# Recognizing the loops of a bacterial adenine phosphoribosyltransferase

A site built largely from loops poses a mixed chemical problem. On bacterial adenine phosphoribosyltransferase, a purine salvage enzyme, nonpolar side chains lie among charges and exposed backbone groups, so a binder must cover greasy surface while compensating the polar atoms it takes out of water. This study followed a 64-residue minibinder through edits chosen by a script, each mutant being made from the working design, the best found up to then. All structures and binding outcomes were computational estimates, and none was measured.

Target sequence: MMDAVRARIRDVPDFPKKGIVFKDITPVLSDPHTFREVIDAFVGRWKGERVDKVIGIESRGFIFAAPIAYALGAGFTIVRKPGKLPWETIREVYALEYGEGALELHIDAIGPGDRVLVVDDVLATGGTAGAAGRLVARQGAELLGYSFLAELSFLNGARQLGHAKVHSLLTF

Starting binder: MSLLLLQVSRKSDPDDIEYKEIEADIDDDPDEGAKFRFGGEVYNPWNEEDMKDFNYTIYLLSDD

Modelled complex:
Amino acid sequence: MMDAVRARIRDVPDFPKKGIVFKDITPVLSDPHTFREVIDAFVGRWKGERVDKVIGIESRGFIFAAPIAYALGAGFTIVRKPGKLPWETIREVYALEYGEGALELHIDAIGPGDRVLVVDDVLATGGTAGAAGRLVARQGAELLGYSFLAELSFLNGARQLGHAKVHSLLTF
Amino acid sequence: MSLLLLQVSRKSDPDDIEYKEIEADIDDDPDEGAKFRFGGEVYNPWNEEDMKDFNYTIYLLSDD
């Protein structure tokens, strides 16, 4: 059960500016018991599957994707906002309430026959996660599913992720 | 770019709560690019005049 993990997520009022409430996960990360509990839960969901690559979504998704990949015997790779990755990339756009966002992936990060897990810290509307899934499909790889630390279920982001499996440690 | 969640309702109809996902660079001028739609109109959550008739809370969910 994730009660200790939920309890350690810190609300920081007026950060980085007055009027904003920051959801700070660093108390979860710095405590060896809650950090182990989180990583073990992620790994446990996919143990027994052949996982070739784990994609972390920028930037806090990197924190979880790397140890998950290590524990599963998979490669770790990343997607980032436009202009952050050097060298050759492919790009997927997604809709925002106002405007568009996008994610980029190196052209050689994944390929046909790879079985791929996508990881991030938060599932909100599913825009960024959905874009990551489309990048996987464009490279001819198989999307196994998604893992998130926290899901904002009232936003129904899982609907944006199609038929893929969605695994969330905490639901709000 | 940071992921923000705006919880918002009109003061005249406070039970009609909507949630808006916004991506913005909050290290720069917040007036640039940080907008949402409500009732067919576009508002800037950092603009006091735009927000005067709303109850709202801004959460920072993911920081870059």

In the starting model, the binder's fifth strand paired with the backbone of target Val21 and Lys23, while its second strand reached target Lys81, Glu97, Thr125 and Phe154.

## 1. Positions 3 and 58

The first mutant carried arginine in place of Leu3, a first-strand residue that grazed target Ala124, and valine in place of Ile58, which lay against target Ile20 and paired with the backbone of Val21. Predicted binding was essentially unchanged, and the starting design was kept.

Arg3 formed a salt bridge with target Asp120 and touched Thr128, while Val58 preserved the old contacts. Losses elsewhere, including the contact of binder Leu5 with target Phe154, may have offset the gains.

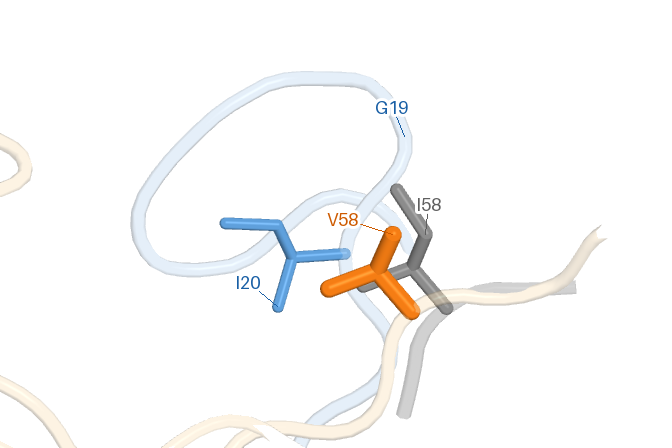
Valine in place of Ile58 near target Gly19 and Ile20, with the old side chain gray, the new one orange and target residues blue. Dashes in these pictures mark polar contacts in a single prediction; a bond that most other predictions lack is treated as absent in the text.

## 2. Positions 46 and 57

Phenylalanine went in place of Trp46, a loop residue resting on target Ile20, and glutamine in place of Thr57, which brushed target Val21 from the fifth strand. The modelled interaction got stronger, and this became the working design.

Phe46 still met target Ile20. Gln57 lay against target Val21 and hydrogen-bonded to the backbone of Gly19, probably thanks to its longer reach, although either edit could have supplied the gain.

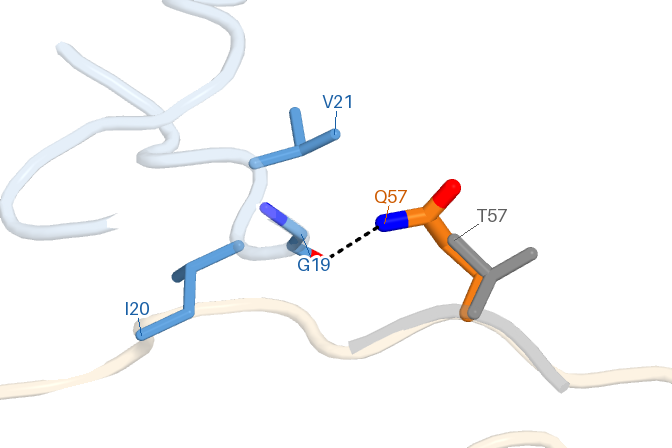
Glutamine in place of Thr57, beside target Gly19, Ile20 and Val21.

## 3. Positions 59 and 61

The fifth strand received proline in place of Tyr59, which covered target Val21 and Lys23, and histidine in place of Leu61, whose backbone bonded to target Arg60. The pair was predicted to impair binding severely and was discarded.

The mutant could not be placed reliably on the target. Proline lacks an amide hydrogen and fits strands poorly, so it plausibly disrupted the pairing, though histidine may have contributed.

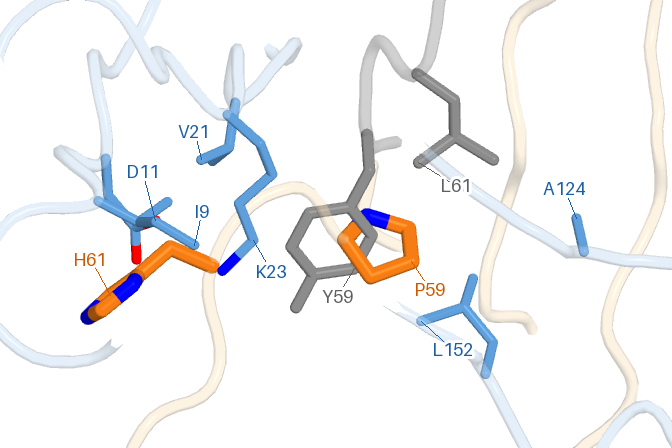
Proline in place of Tyr59 and histidine in place of Leu61, laid onto the earlier design's pose near target Val21, Lys23 and Ala124.

## 4. Positions 35 and 60

Alanine was put in place of Lys35, a loop residue against target Tyr98, and glutamate in place of Leu60, which contacted target Pro16 and Phe22 from the fifth strand. The edits were predicted to destabilize the complex and were dropped.

Ala35 still reached target Tyr98. Glu60 kept the backbone pairing and touched target Phe22 but lost Pro16, suggesting that a carboxylate suited this nonpolar patch poorly.

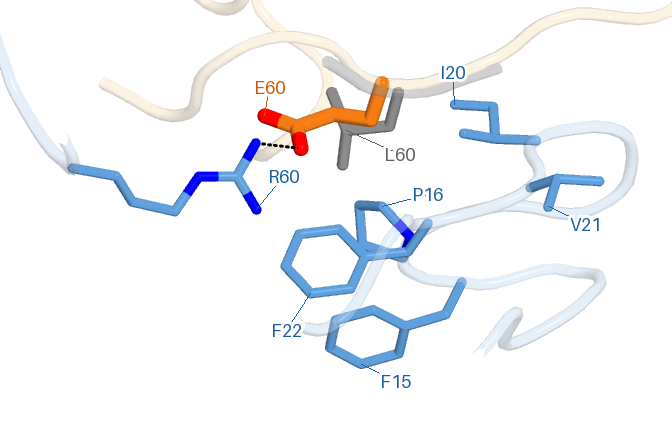
Glutamate in place of Leu60, with target Pro16, Val21 and Phe22.

## 5. Positions 35 and 60

The same positions took tryptophan in place of Lys35, beside target Tyr98, and phenylalanine in place of Leu60, beside target Pro16 and Phe22. The modelled interaction got weaker, so the working design stood.

Both rings kept those partners, but binder Val42 lost target Tyr98 and binder Tyr59 lost target Lys23. The extra bulk may have displaced neighboring side chains.

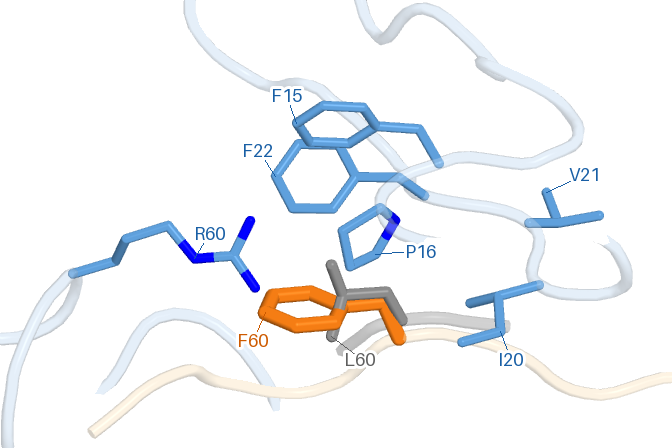
Phenylalanine in place of Leu60, with target Pro16, Val21 and Phe22.

## 6. Positions 57 and 64

This mutant had leucine in place of Gln57, the hydrogen-bond partner of target Gly19, and histidine in place of Asp64, the terminal residue, which then only skimmed target Glu58, Ser59 and Lys84. It was predicted to impair binding and was set aside.

His64 leaned on target Glu58, but Leu57 found no lasting partner. Leucine's side chain cannot hydrogen-bond, which may explain part of the decline.

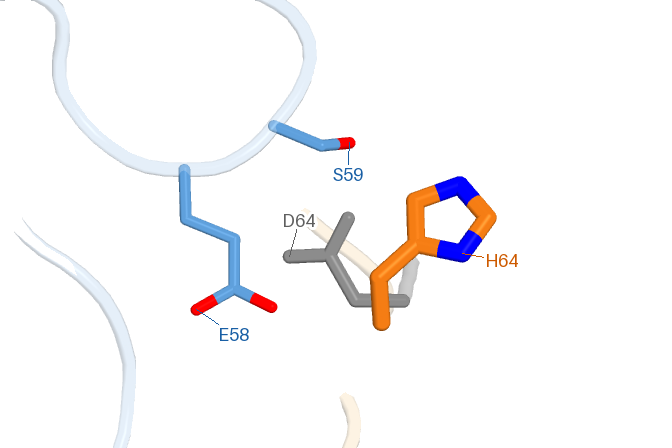
Histidine in place of Asp64, near target Glu58 and Ser59.

## 7. Positions 26 and 57

Valine stood in place of Ile26, a loop residue touching target Pro16 and bonding through its backbone to Lys17, and threonine in place of Gln57, which engaged target Gly19 and Val21. The complex was predicted to be less stable, and neither edit was kept.

Val26 touched target Pro16 and Ile20, while Thr57 merely brushed target Val21. Both hydrogen bonds were gone, a likely cost of the shorter residues.

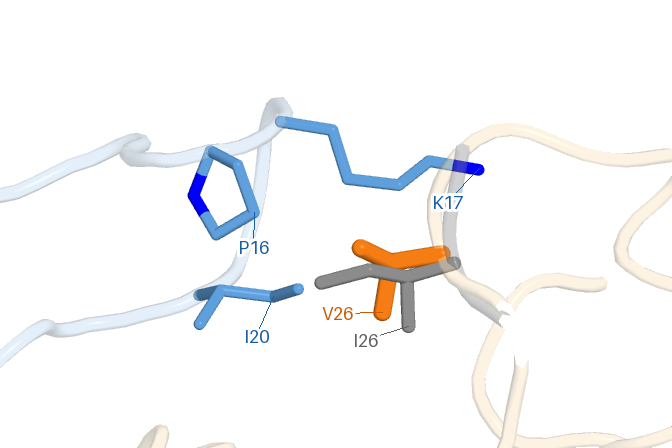
Valine in place of Ile26, with target Pro16, Lys17 and Ile20.

## 8. Positions 35 and 37

The edits were serine in place of Lys35, which lay on target Tyr98, and valine in place of Arg37, a third-strand residue with a backbone hydrogen bond to target Glu97. They were predicted to stabilize the complex, and both were carried forward.

Ser35 kept its partner, and Val37 fitted against target Glu97 and Tyr98. Elsewhere, binder Glu21 gained target Ala124. Valine's compact shape and preference for strands may have helped, though its effect was not isolated.

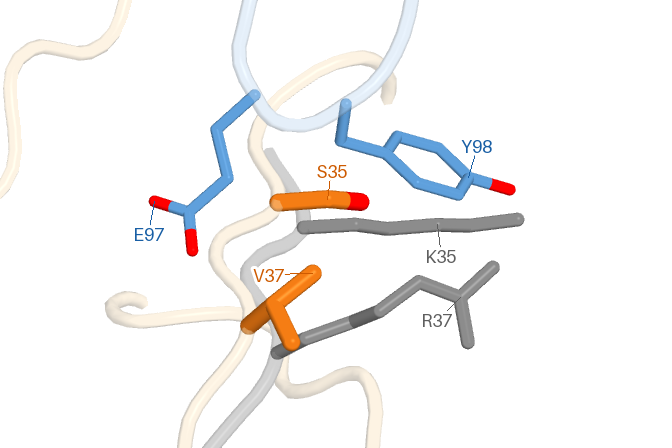
Valine in place of Arg37 and serine in place of Lys35, with target Glu97 and Tyr98.

## 9. Positions 5 and 21

Phenylalanine came in place of Leu5, on the first strand against target Leu152 and Phe154, and tyrosine in place of Glu21, a second-strand residue that touched target Ala124 and hydrogen-bonded to Thr125. The modelled interaction got much weaker, and the mutant was dropped.

Phe5 retained only target Leu152. Tyr21 still touched target Thr125 but bonded instead to the backbone of Glu97, which lost its salt bridge with binder Lys20. Together, the rings may have shifted the second strand.

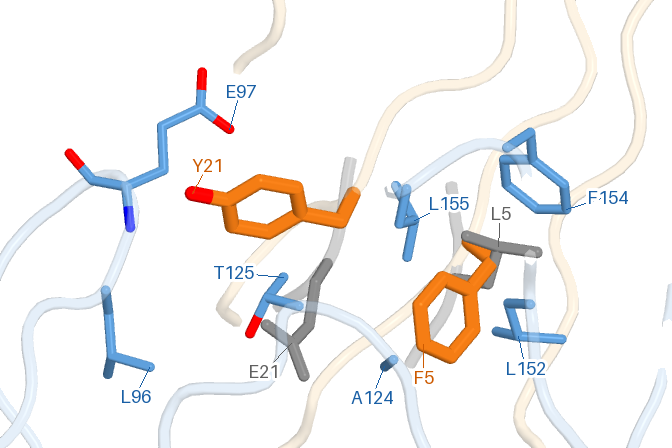
Tyrosine in place of Glu21 and phenylalanine in place of Leu5, with target Glu97, Thr125, Leu152 and Phe154.

## 10. Positions 37 and 57

Next came phenylalanine in place of Val37, which contacted target Glu97 and Tyr98, and threonine in place of Gln57, which bonded to target Gly19. Binding was predicted to be greatly impaired, and the working design stayed.

Phe37 touched target Tyr98 and made a backbone bond to Glu97, while Thr57 lacked the bond to target Gly19. Binder Leu5 also slipped from target Phe154 to Leu155, hinting that the larger ring altered the binder's seating.

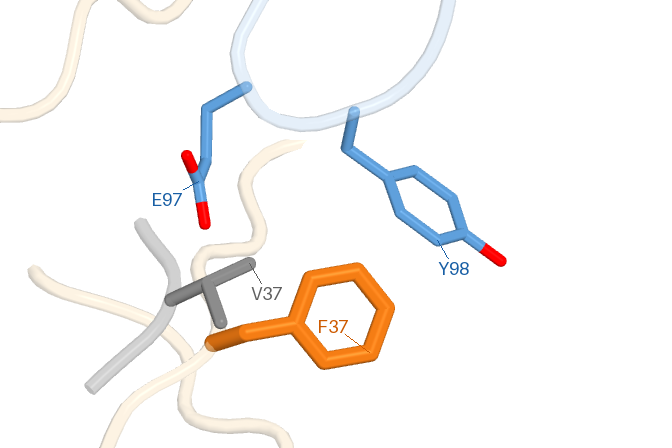
Phenylalanine in place of Val37, with target Glu97 and Tyr98.

## 11. Positions 21 and 46

Tyrosine in place of Glu21, the partner of target Ala124 and Thr125, was now combined with leucine in place of Phe46, which rested on target Ile20. The modelled interaction was about as strong as before, and the edits were not adopted.

Tyr21 spread over target Leu96, Ala124 and Thr125 without the hydrogen bond, and Leu46 scarcely reached the target. Added packing may have balanced these losses, so tyrosine alone seemed unlikely to explain the ninth mutant.

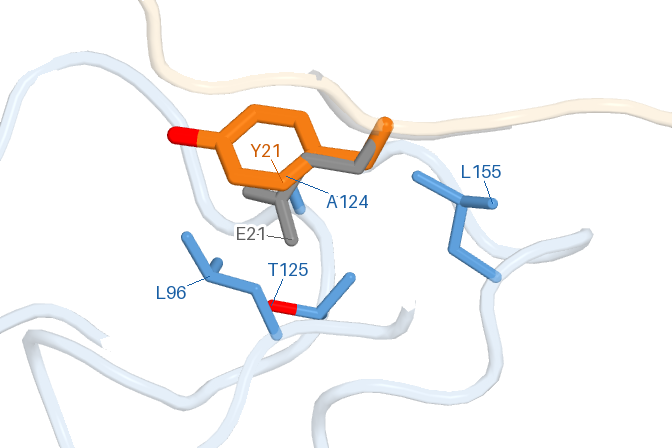
Tyrosine in place of Glu21, with target Leu96, Ala124 and Thr125.

## 12. Positions 19 and 60

Leucine was set in place of Tyr19, a second-strand contact of target Phe154, and glutamate in place of Leu60, which covered target Pro16 and Phe22. The pair was predicted to destabilize the complex greatly and was discarded.

No dependable binding arrangement emerged. Disturbing two nonpolar contacts at once, one of them with a charge, was a plausible cause.

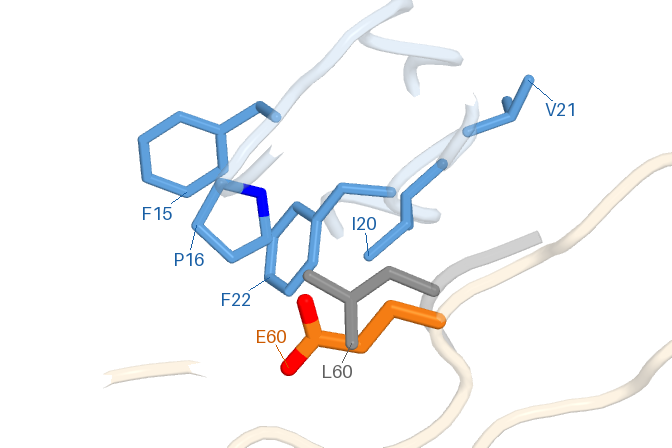
Glutamate in place of Leu60, with target Phe15, Pro16 and Phe22.

## 13. Positions 35 and 57

This mutant bore lysine in place of Ser35, beside target Tyr98, and lysine in place of Gln57, bonded to target Gly19. Predicted binding hardly moved, and the working design remained.

Lys35 lay on target Tyr98, whereas Lys57 made no persistent contact. Either the glutamine's hydrogen bond was dispensable here or the lysines compensated for it.

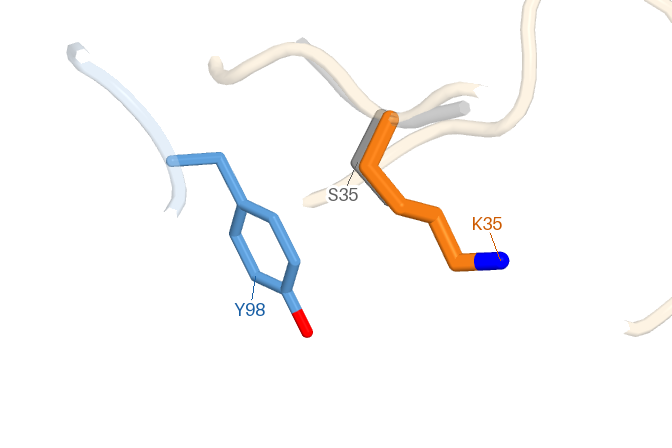
Lysine in place of Ser35, beside target Tyr98.

## 14. Positions 35 and 39

Lysine in place of Ser35, the neighbor of target Tyr98, was paired with aspartate in place of Gly39, a loop residue without a regular target partner. The edits were predicted to improve binding and entered the working design.

Lys35 touched target Tyr98 as serine had, and Asp39 formed no lasting contact. The contacts did not explain the gain.

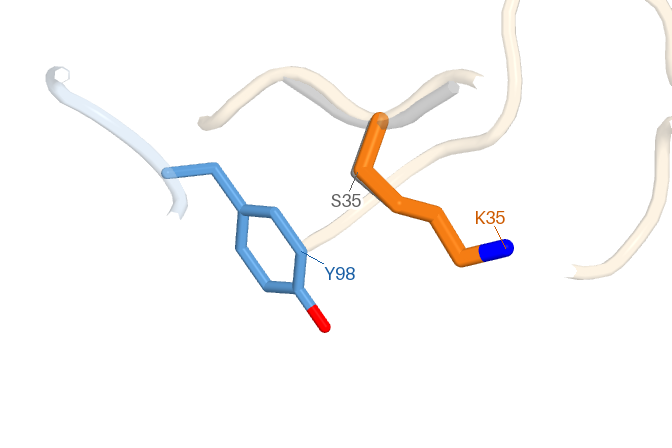
Lysine in place of Ser35, with target Tyr98.

## 15. Positions 21 and 64

Histidine went in place of Glu21, which now bonded to both side chain and backbone of target Thr125, and glutamine in place of Asp64, which did likewise with target Ser59. The modelled interaction got far weaker, and both edits were dropped.

His21 kept the side-chain bond to target Thr125 but lost its backbone and Ala124. Gln64 only grazed target Ser59. Carboxylates can accept bonds from a hydroxyl and a backbone amide together, which these replacements probably did less well.

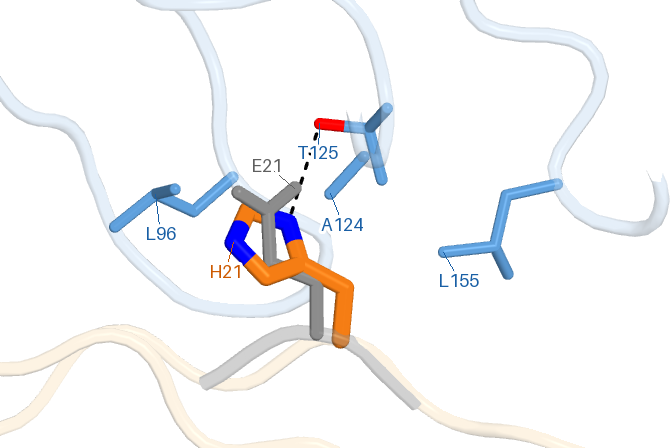
Histidine in place of Glu21, with target Ala124 and Thr125.

## 16. Positions 39 and 57

Two starting residues returned: glycine in place of Asp39, which had no consistent target contact, and threonine in place of Gln57, which bonded to target Gly19. This was predicted to destabilize the complex, so the working design held.

Gly39 was likewise unengaged, and Thr57 only skimmed target Val21. The lost hydrogen bond was a reasonable suspect, but an indirect role for aspartate could not be excluded.

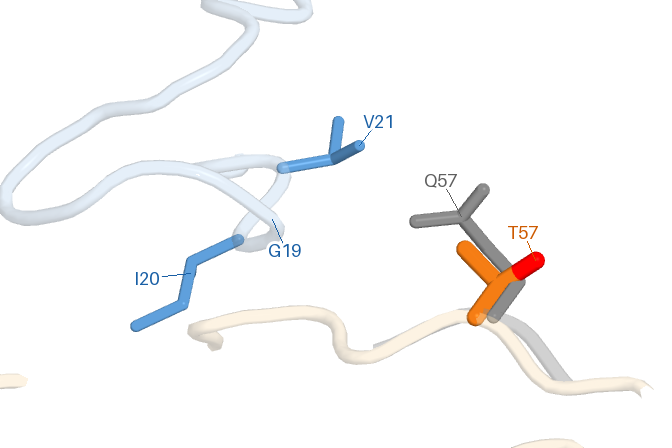
Threonine in place of Gln57, with target Gly19, Ile20 and Val21.

## 17. Positions 3 and 23

Tryptophan was put in place of Leu3, which brushed target Val122, and leucine in place of Glu23, a second-strand residue that formed a salt bridge with target Lys81, bonded to Tyr94 and touched Leu96. The mutant was predicted to impair binding and was not kept.

Leu23 made only glancing contacts, while Trp3 met target Lys81 and Thr128 and took over the bond to Tyr94. A neutral indole presumably could not make up for the lost charge pair.

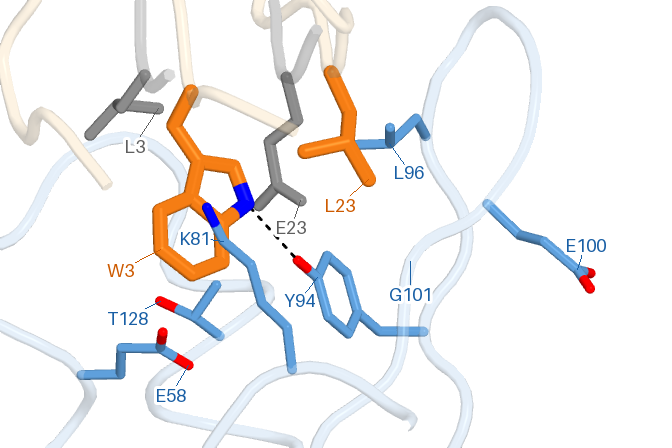
Leucine in place of Glu23 and tryptophan in place of Leu3, with target Lys81, Tyr94, Leu96 and Thr128.

## 18. Positions 21 and 61

Aspartate stood in place of Glu21, which engaged target Ala124 and Thr125, and isoleucine in place of Leu61, which touched target Lys23 and bonded to Arg60. The modelled interaction got much weaker, and the edits were discarded.

Asp21 still bonded to target Thr125 but lost its backbone and Ala124. Ile61 kept its backbone bond and traded target Lys23 for Val122. Binder Leu5 also left target Leu152 and Phe154, so the shorter acid or the altered branching may have shifted the interface.

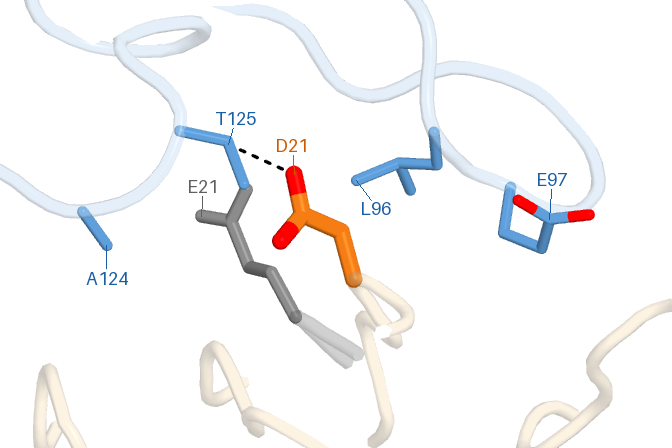
Aspartate in place of Glu21, with target Ala124 and Thr125.

## The final design and what the target favored

The fourteenth mutant was the best overall and was predicted to bind far better than the start. It carried valine in place of Arg37, aspartate in place of Gly39, phenylalanine in place of Trp46 and glutamine in place of Thr57, with Lys35 restored.

Final binder: MSLLLLQVSRKSDPDDIEYKEIEADIDDDPDEGAKFVFDGEVYNPFNEEDMKDFNYQIYLLSDD

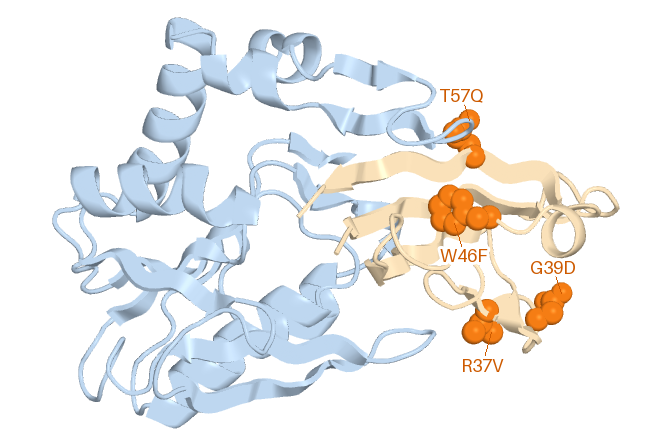
The final complex, with the target pale blue, the binder pale orange and side chains that differ from the start as orange spheres.

Because edits came in pairs, preferences at single positions remained inferences. The predictions favored an intact fifth strand paired with target Val21 and Lys23, with binder Leu60 covering target Pro16 and Phe22. Glutamine at binder position 57, reaching target Gly19, was generally preferred, although one lysine mutant held level. Nonpolar contacts were favored between binder Val37 and target Tyr98, binder Phe46 and target Ile20, and binder Leu5 and Tyr19 and the patch around target Phe154.

Polar parts of the site favored acids: binder Glu23 for target Lys81 and Tyr94, binder Asp64 for target Ser59, and binder Glu21 for target Thr125, where tyrosine was tolerated in one pairing. Binder Asp39 was retained without an evident contact. The predictions disfavored mutants with proline in the pairing strand, an acid or a ring at binder position 60, phenylalanine at 5 or 37, threonine or leucine at 57, leucine at 23, or aspartate or histidine at 21.